# A nanobody for a bacterial DUF2288 protein

The target is a bacterial protein containing a DUF2288 domain.

Target sequence: MPDLRAELIANLDESEWEWLIPHVKRDAVILVTPKLNLLDVGIAIAGDKISEVQQWIDQQLLAKPSTVQLGEWNANPNKRFSTLIIQPYVLIQEIPTTSE

Starting nanobody: DVQLVESGGGLVQPGGSLRLSCAASGFTIRDYTMGWFRQAPGKEREFIGAIVKGSGVTLYADSEQGRFTISRDNSKNTLYLQMNSLRPEDTAVYYCAKQVVERRKPFIVSPKLYWGQGTLVTVSS

The target's site runs from a helix bearing Ala6, Ile9, Ala10 and Asn11, through Leu12, into a strand carrying the acidic Asp13 and Glu14. It also includes Trp19, His23, Asn37, Ile85 and Ile95. Numbering is sequential along each chain and follows no antibody scheme.

All structures and outcomes here are computed predictions, with no experiment behind them. Each candidate is made from the best design so far, the incumbent, and compared with it. The first incumbent is the starting nanobody, which cannot be placed on the target with confidence.

## CDR3 and CDR2 along the helix and strand

The first candidate changes Val109 to Ser in the binder's CDR3 and ranks about the same. The small polar serine only grazes the target's Glu7, which suggests it adds little to the interface. Val109 stays.

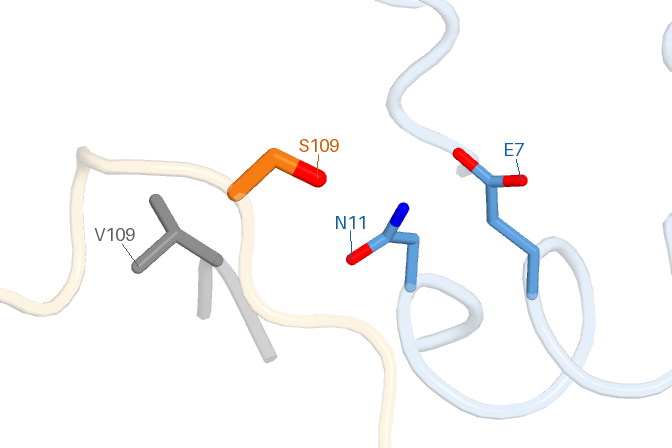
Val109 to Ser near target Glu7 and Asn11, with the old side chain gray, the new one orange and target residues blue. Each close-up shows one of several predicted models, with close polar atoms joined by dashes; the text follows the consensus of the predictions, so the two can differ.

Changing Lys53 to Arg in CDR2 ranks better. The arginine lies against the target's Asp13, forms a salt bridge with it and hydrogen-bonds to the backbone of Glu14, although the target's positive Arg80 is close. Lysine carries the same charge, so the benefit may come from arginine's broad guanidinium group, which can donate hydrogen bonds in several directions. This candidate becomes the incumbent.

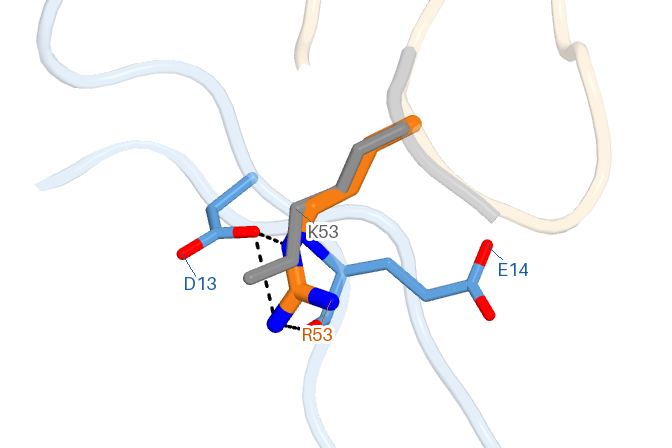
Lys53 to Arg beside target Asp13 and Glu14.

Next door, Val52 to Ser ranks far worse. Valine rests against the target's Leu12, Asp13 and Glu14, whereas the serine variant has no reliable placement. A small hydroxyl side chain probably cannot replace that nonpolar packing.

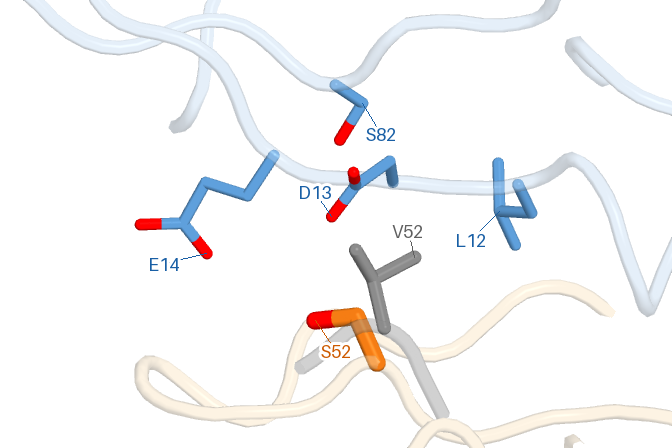
Val52 to Ser with target Leu12, Asp13, Glu14 and Ser82.

With Val52 to Ile, the design ranks better, and the edit is carried forward. Isoleucine still meets the target's Leu12 and Asp13 but no longer Glu14, and the binder's Thr33 stops packing against Leu12. These contacts do not explain the gain, though the extra carbon may fill the space more snugly.

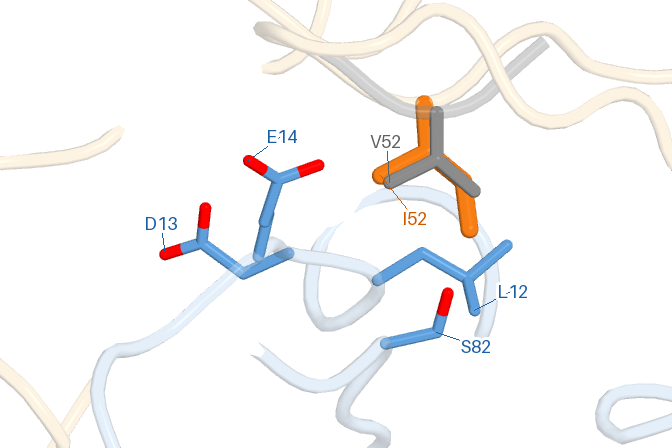
Val52 to Ile with target Leu12, Asp13, Glu14 and Ser82.

Pro111 to Leu, in CDR3, leaves the ranking essentially unchanged. Proline brushes the target's Glu7, Ala10 and Asn11, and leucine brushes only the latter two. The larger side chain seems to find nothing more to grip, and Pro111 is retained.

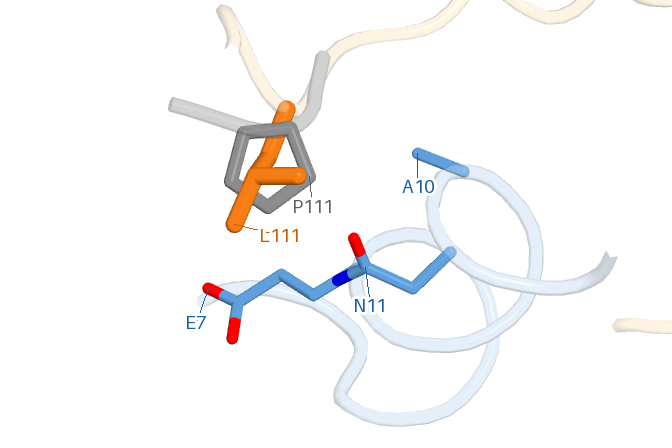
Pro111 to Leu near target Glu7, Ala10 and Asn11.

The candidate carrying Ile52 to Arg ranks far worse. Isoleucine's fit against the target's Leu12 and Asp13 gives way to an uncertain pose. Despite the acidic residues nearby, a long charged side chain appears unsuited to this spot.

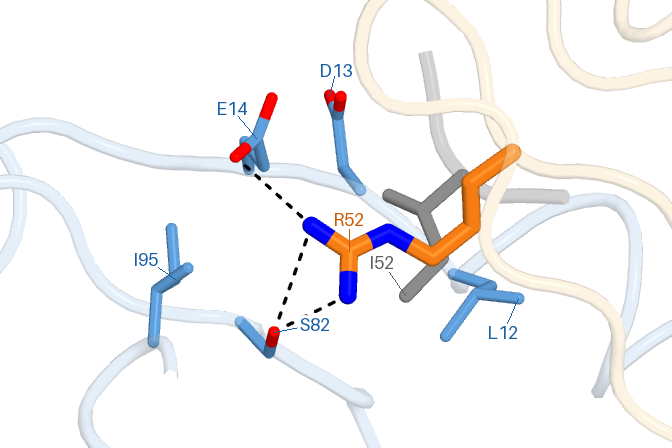
Ile52 to Arg among target Leu12, Asp13, Glu14, Ser82 and Ile95.

In CDR3, Leu113 to Trp also ranks far worse. Leucine sits against Ala6 and Ala10 of the target's helix, and with tryptophan no convincing complex emerges. Alanines let a partner approach closely, which may leave too little room for an indole ring.

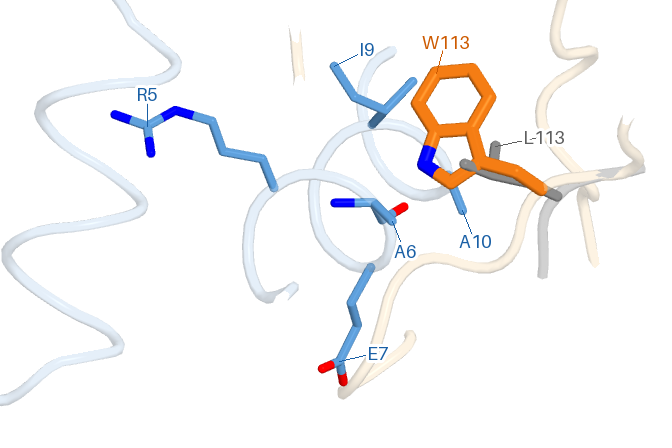
Leu113 to Trp, laid onto the earlier design's pose, near target Ala6, Ile9 and Ala10.

Combining Ile52 to Lys with Pro111 to Thr ranks far worse. The first edit puts a charge where isoleucine meets the target's Leu12 and Asp13, and the second replaces a light contact with the helix. The binder loses its defined placement, but this pair alone cannot show which edit is responsible.

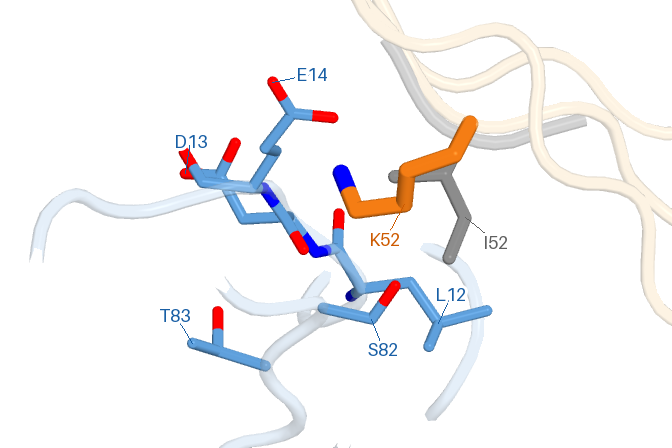
Ile52 to Lys, laid onto the earlier design's pose, near target Leu12, Asp13 and Glu14.

## The surface around target Ala10 and Leu12

Two CDR3 edits, Gln99 to Arg and Lys105 to Gly, together rank far worse. Gln99 lies against the target's Ala10 and hydrogen-bonds to the backbone of Ala10 and Leu12, while Lys105 only skims Trp19. Losing the glutamine's bonds is a plausible reason the pose becomes uncertain, although the edits are not separated.

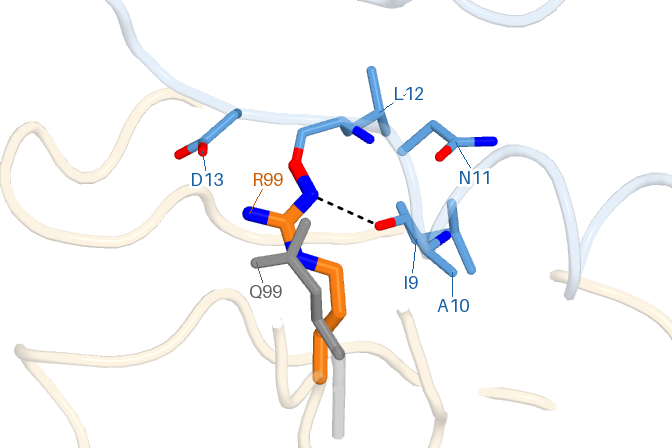
Gln99 to Arg beside the target stretch from Ile9 to Asp13.

Pairing Arg53 to Tyr with Gln99 to Trp likewise ranks far worse, and no dependable pose remains. Aromatic rings replace both the side chain that forms a salt bridge with the target's Asp13 and the amide that bonds to its backbone. Either loss could matter.

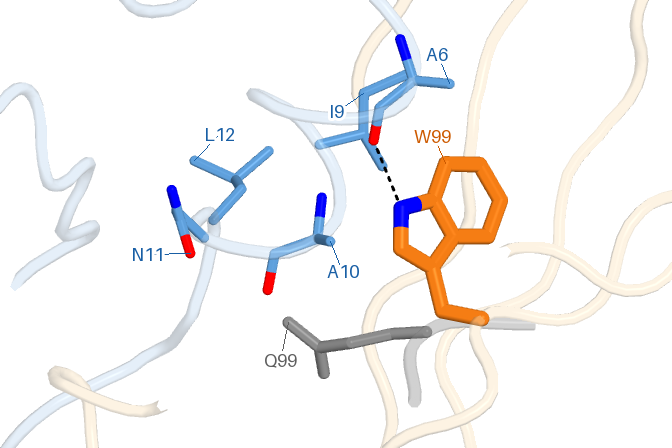
Gln99 to Trp with target Ala6, Ile9, Ala10, Asn11 and Leu12.

Lys112 to Ile, in CDR3, ranks about level with the incumbent. Both side chains make only glancing contact with the target's Ala10. Elsewhere, the binder's Phe47 gains a backbone hydrogen bond to target Asp3, and its Val109 settles against target Asn11. These additions bring no evident advantage, so Lys112 stays.

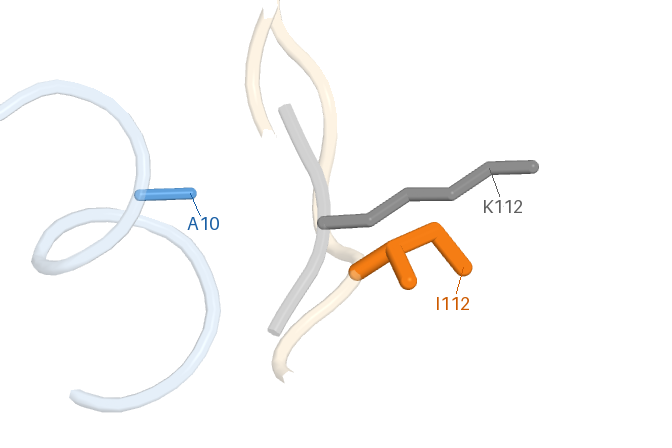
Lys112 to Ile near target Ala10.

Changing Leu59 to Arg in CDR2 ranks far worse. Leucine nestles against the target's Leu12 and Asn37, and the arginine variant cannot be positioned reliably. A charged group is probably a poor substitute in a contact between two leucines.

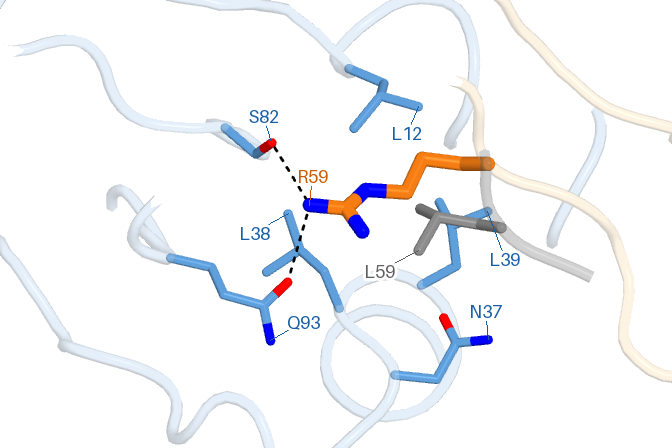
Leu59 to Arg among target Leu12, Asn37, Leu38 and Leu39.

With Leu113 to His, the design ranks far worse. The leucine that covers the target's Ala6 and Ala10 is gone, and the pose is again uncertain. Taken with the tryptophan result, this suggests that these methyl groups suit an aliphatic partner better than a flat, more polar ring.

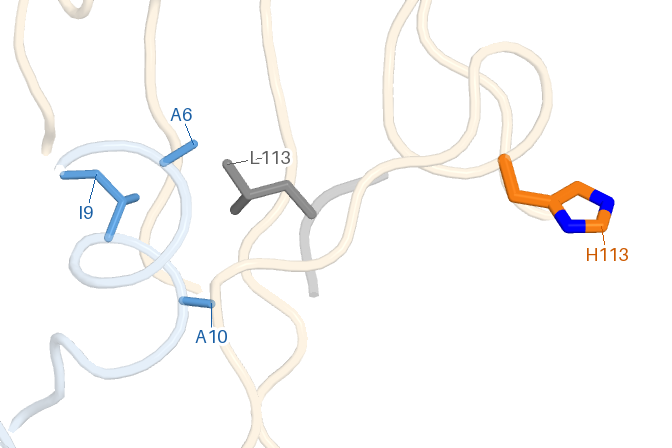
Leu113 to His, laid onto the earlier design's pose, with target Ala6, Ile9 and Ala10.

Back in CDR2, Ile52 to Phe ranks far worse. Phenylalanine is nonpolar too, yet it yields no trustworthy placement. The space beside the target's Leu12 and Asp13 seems to select for shape as well as hydrophobicity.

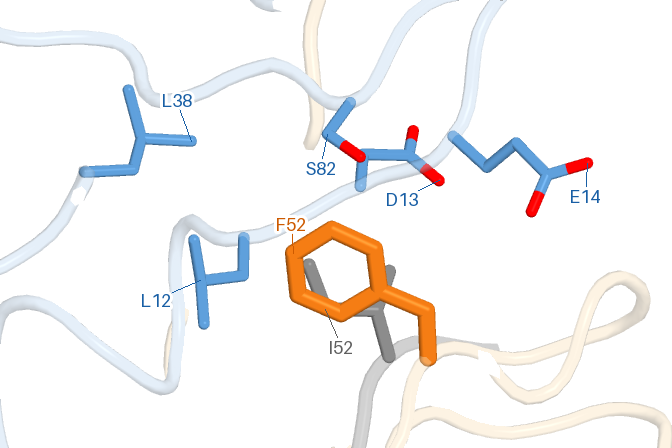
Ile52 to Phe with target Leu12, Asp13, Glu14, Leu38 and Ser82.

Ile52 to Lys, now on its own, ranks far worse. Replacing the isoleucine beside the target's Leu12 and Asp13 with lysine is thus enough to unsettle the modelled complex, without any edit at binder position 111. Of the residues tried at 52, only the compact, beta-branched valine and isoleucine support a clear pose.

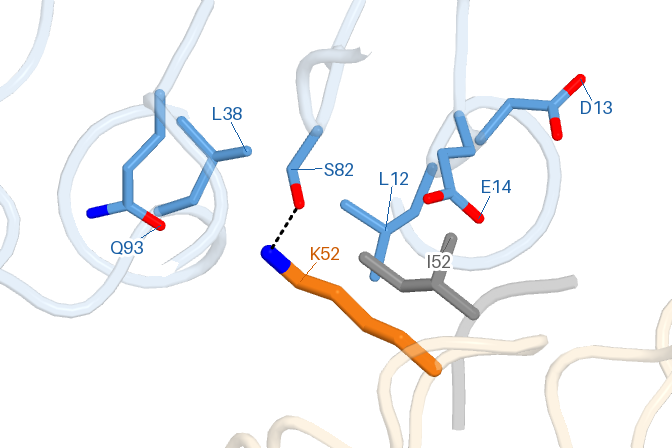
Ile52 to Lys with target Leu12, Asp13, Glu14 and Ser82.

The single edit Gln99 to Tyr ranks far worse and leaves the binder's position unresolved. Glutamine's amide can both donate and accept hydrogen bonds, which suits the target backbone at Ala10 and Leu12. Tyrosine's hydroxyl, at the end of a bulky ring, probably cannot reproduce that geometry.

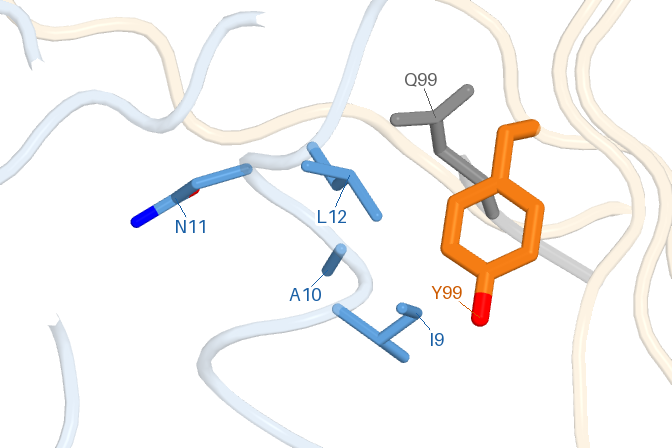
Gln99 to Tyr beside target Ile9, Ala10, Asn11 and Leu12.

## The target's strands and their neighbors

Pro106 to Gly and Phe107 to Ile, made together in CDR3, rank far better and give a new incumbent. Both old residues lean on the target's His23. Now Gly106 lightly touches the target's Asp13, Ser15 and Trp19, and Ile107 rests against its Ile85.

The rest of the loop gains contacts too. The binder's Arg103 forms a salt bridge with target Asp13, its Ile108 lies against the same aspartate, and its Lys105 presses against target Trp19. Glycine's flexibility may let the loop resettle while isoleucine finds a nonpolar partner, but neither edit can be credited alone.

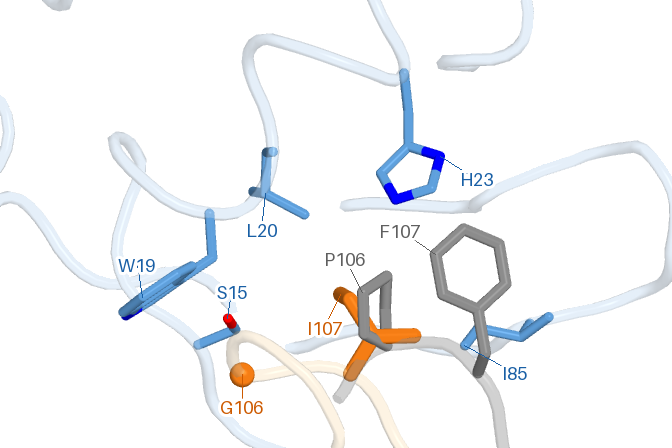
Pro106 to Gly and Phe107 to Ile, with the old binder laid onto the new pose, near target Ser15, Trp19, His23 and Ile85.

The candidate with Ser55 to Ala in CDR2 and Pro111 to Glu in CDR3 ranks worse. Alanine keeps the backbone hydrogen bond to the target's Glu14 and the contact with Ile95, but lacks serine's side-chain bond to Glu14. Pro111, by now seated against the target's Ala10 and Asn11, gives way to a negative charge near its Glu7. The lost contacts, the repulsion or both may outweigh new packing between binder Arg53 and target Glu14.

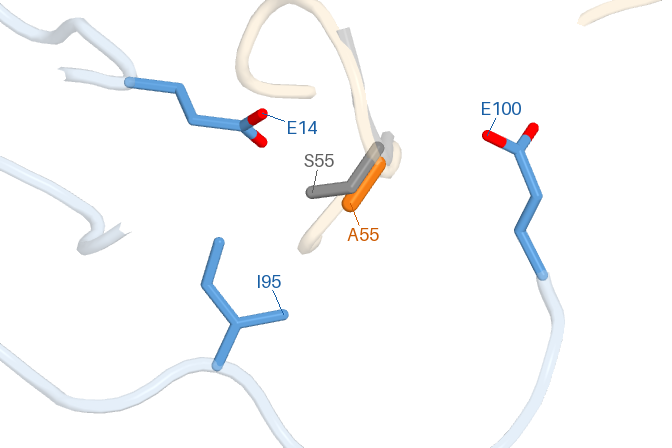
Ser55 to Ala near target Glu14, Ile95 and Glu100.

Thr33 to Ile in CDR1, together with Ser55 to Phe, ranks far worse. The edits remove hydroxyl groups that bond to the target's Leu12 backbone and to Glu14, respectively, and no credible pose is found. Lost hydrogen bonds or added bulk at either position could be the cause, and the incumbent stands.

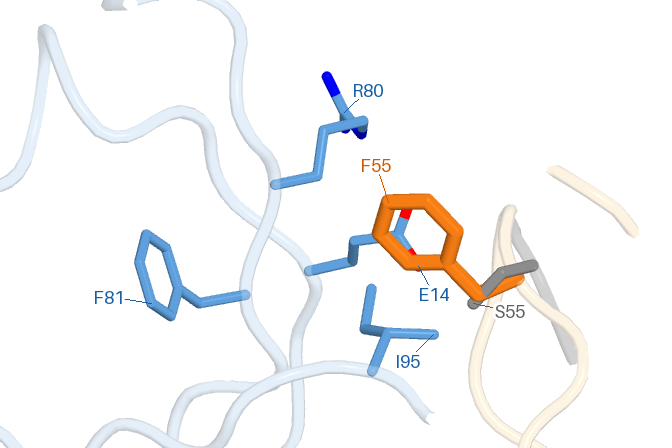
Ser55 to Phe, laid onto the earlier design's pose, near target Glu14, Arg80, Phe81 and Ile95.

## The whole interface

The best design overall carries Val52 to Ile, Lys53 to Arg, Pro106 to Gly and Phe107 to Ile. It ranks far better than the start, and its interface is predicted with confidence.

Final nanobody: DVQLVESGGGLVQPGGSLRLSCAASGFTIRDYTMGWFRQAPGKEREFIGAIIRGSGVTLYADSEQGRFTISRDNSKNTLYLQMNSLRPEDTAVYYCAKQVVERRKGIIVSPKLYWGQGTLVTVSS

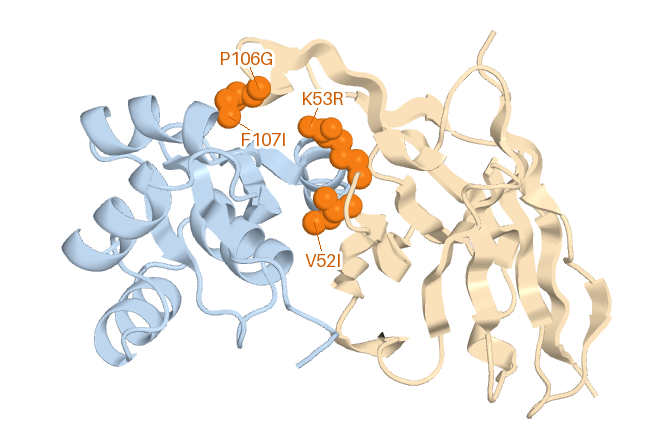
The final complex, with the target pale blue, the binder pale orange and side chains that differ from the start as orange spheres.

The predictions favor a binder that covers the target's nonpolar patches with aliphatic side chains of moderate size: Ile52 and Leu59 around target Leu12, and Leu113 over target Ala6 and Ala10. The binder's framework residues Phe37 and Phe47 also lie against the helix, though neither is varied here.

Around this core, the favored polar groups are an amide at binder position 99 for the target backbone and arginine at 53 for target Asp13. The small hydroxyl residues Thr33 and Ser55 look worth keeping, on the evidence of paired edits only. In CDR3, the predictions prefer Gly106 and Ile107 together, with the loop reaching target Asp13, Trp19 and Ile85. The single edits at binder positions 109, 111 and 112 make little difference.

The same predictions argue against serine, positive charge or an aromatic ring at binder position 52, arginine at 59, and aromatic rings at 99 or 113. Less certainly, they also disfavor an acidic residue at 111, close to the target's Glu7.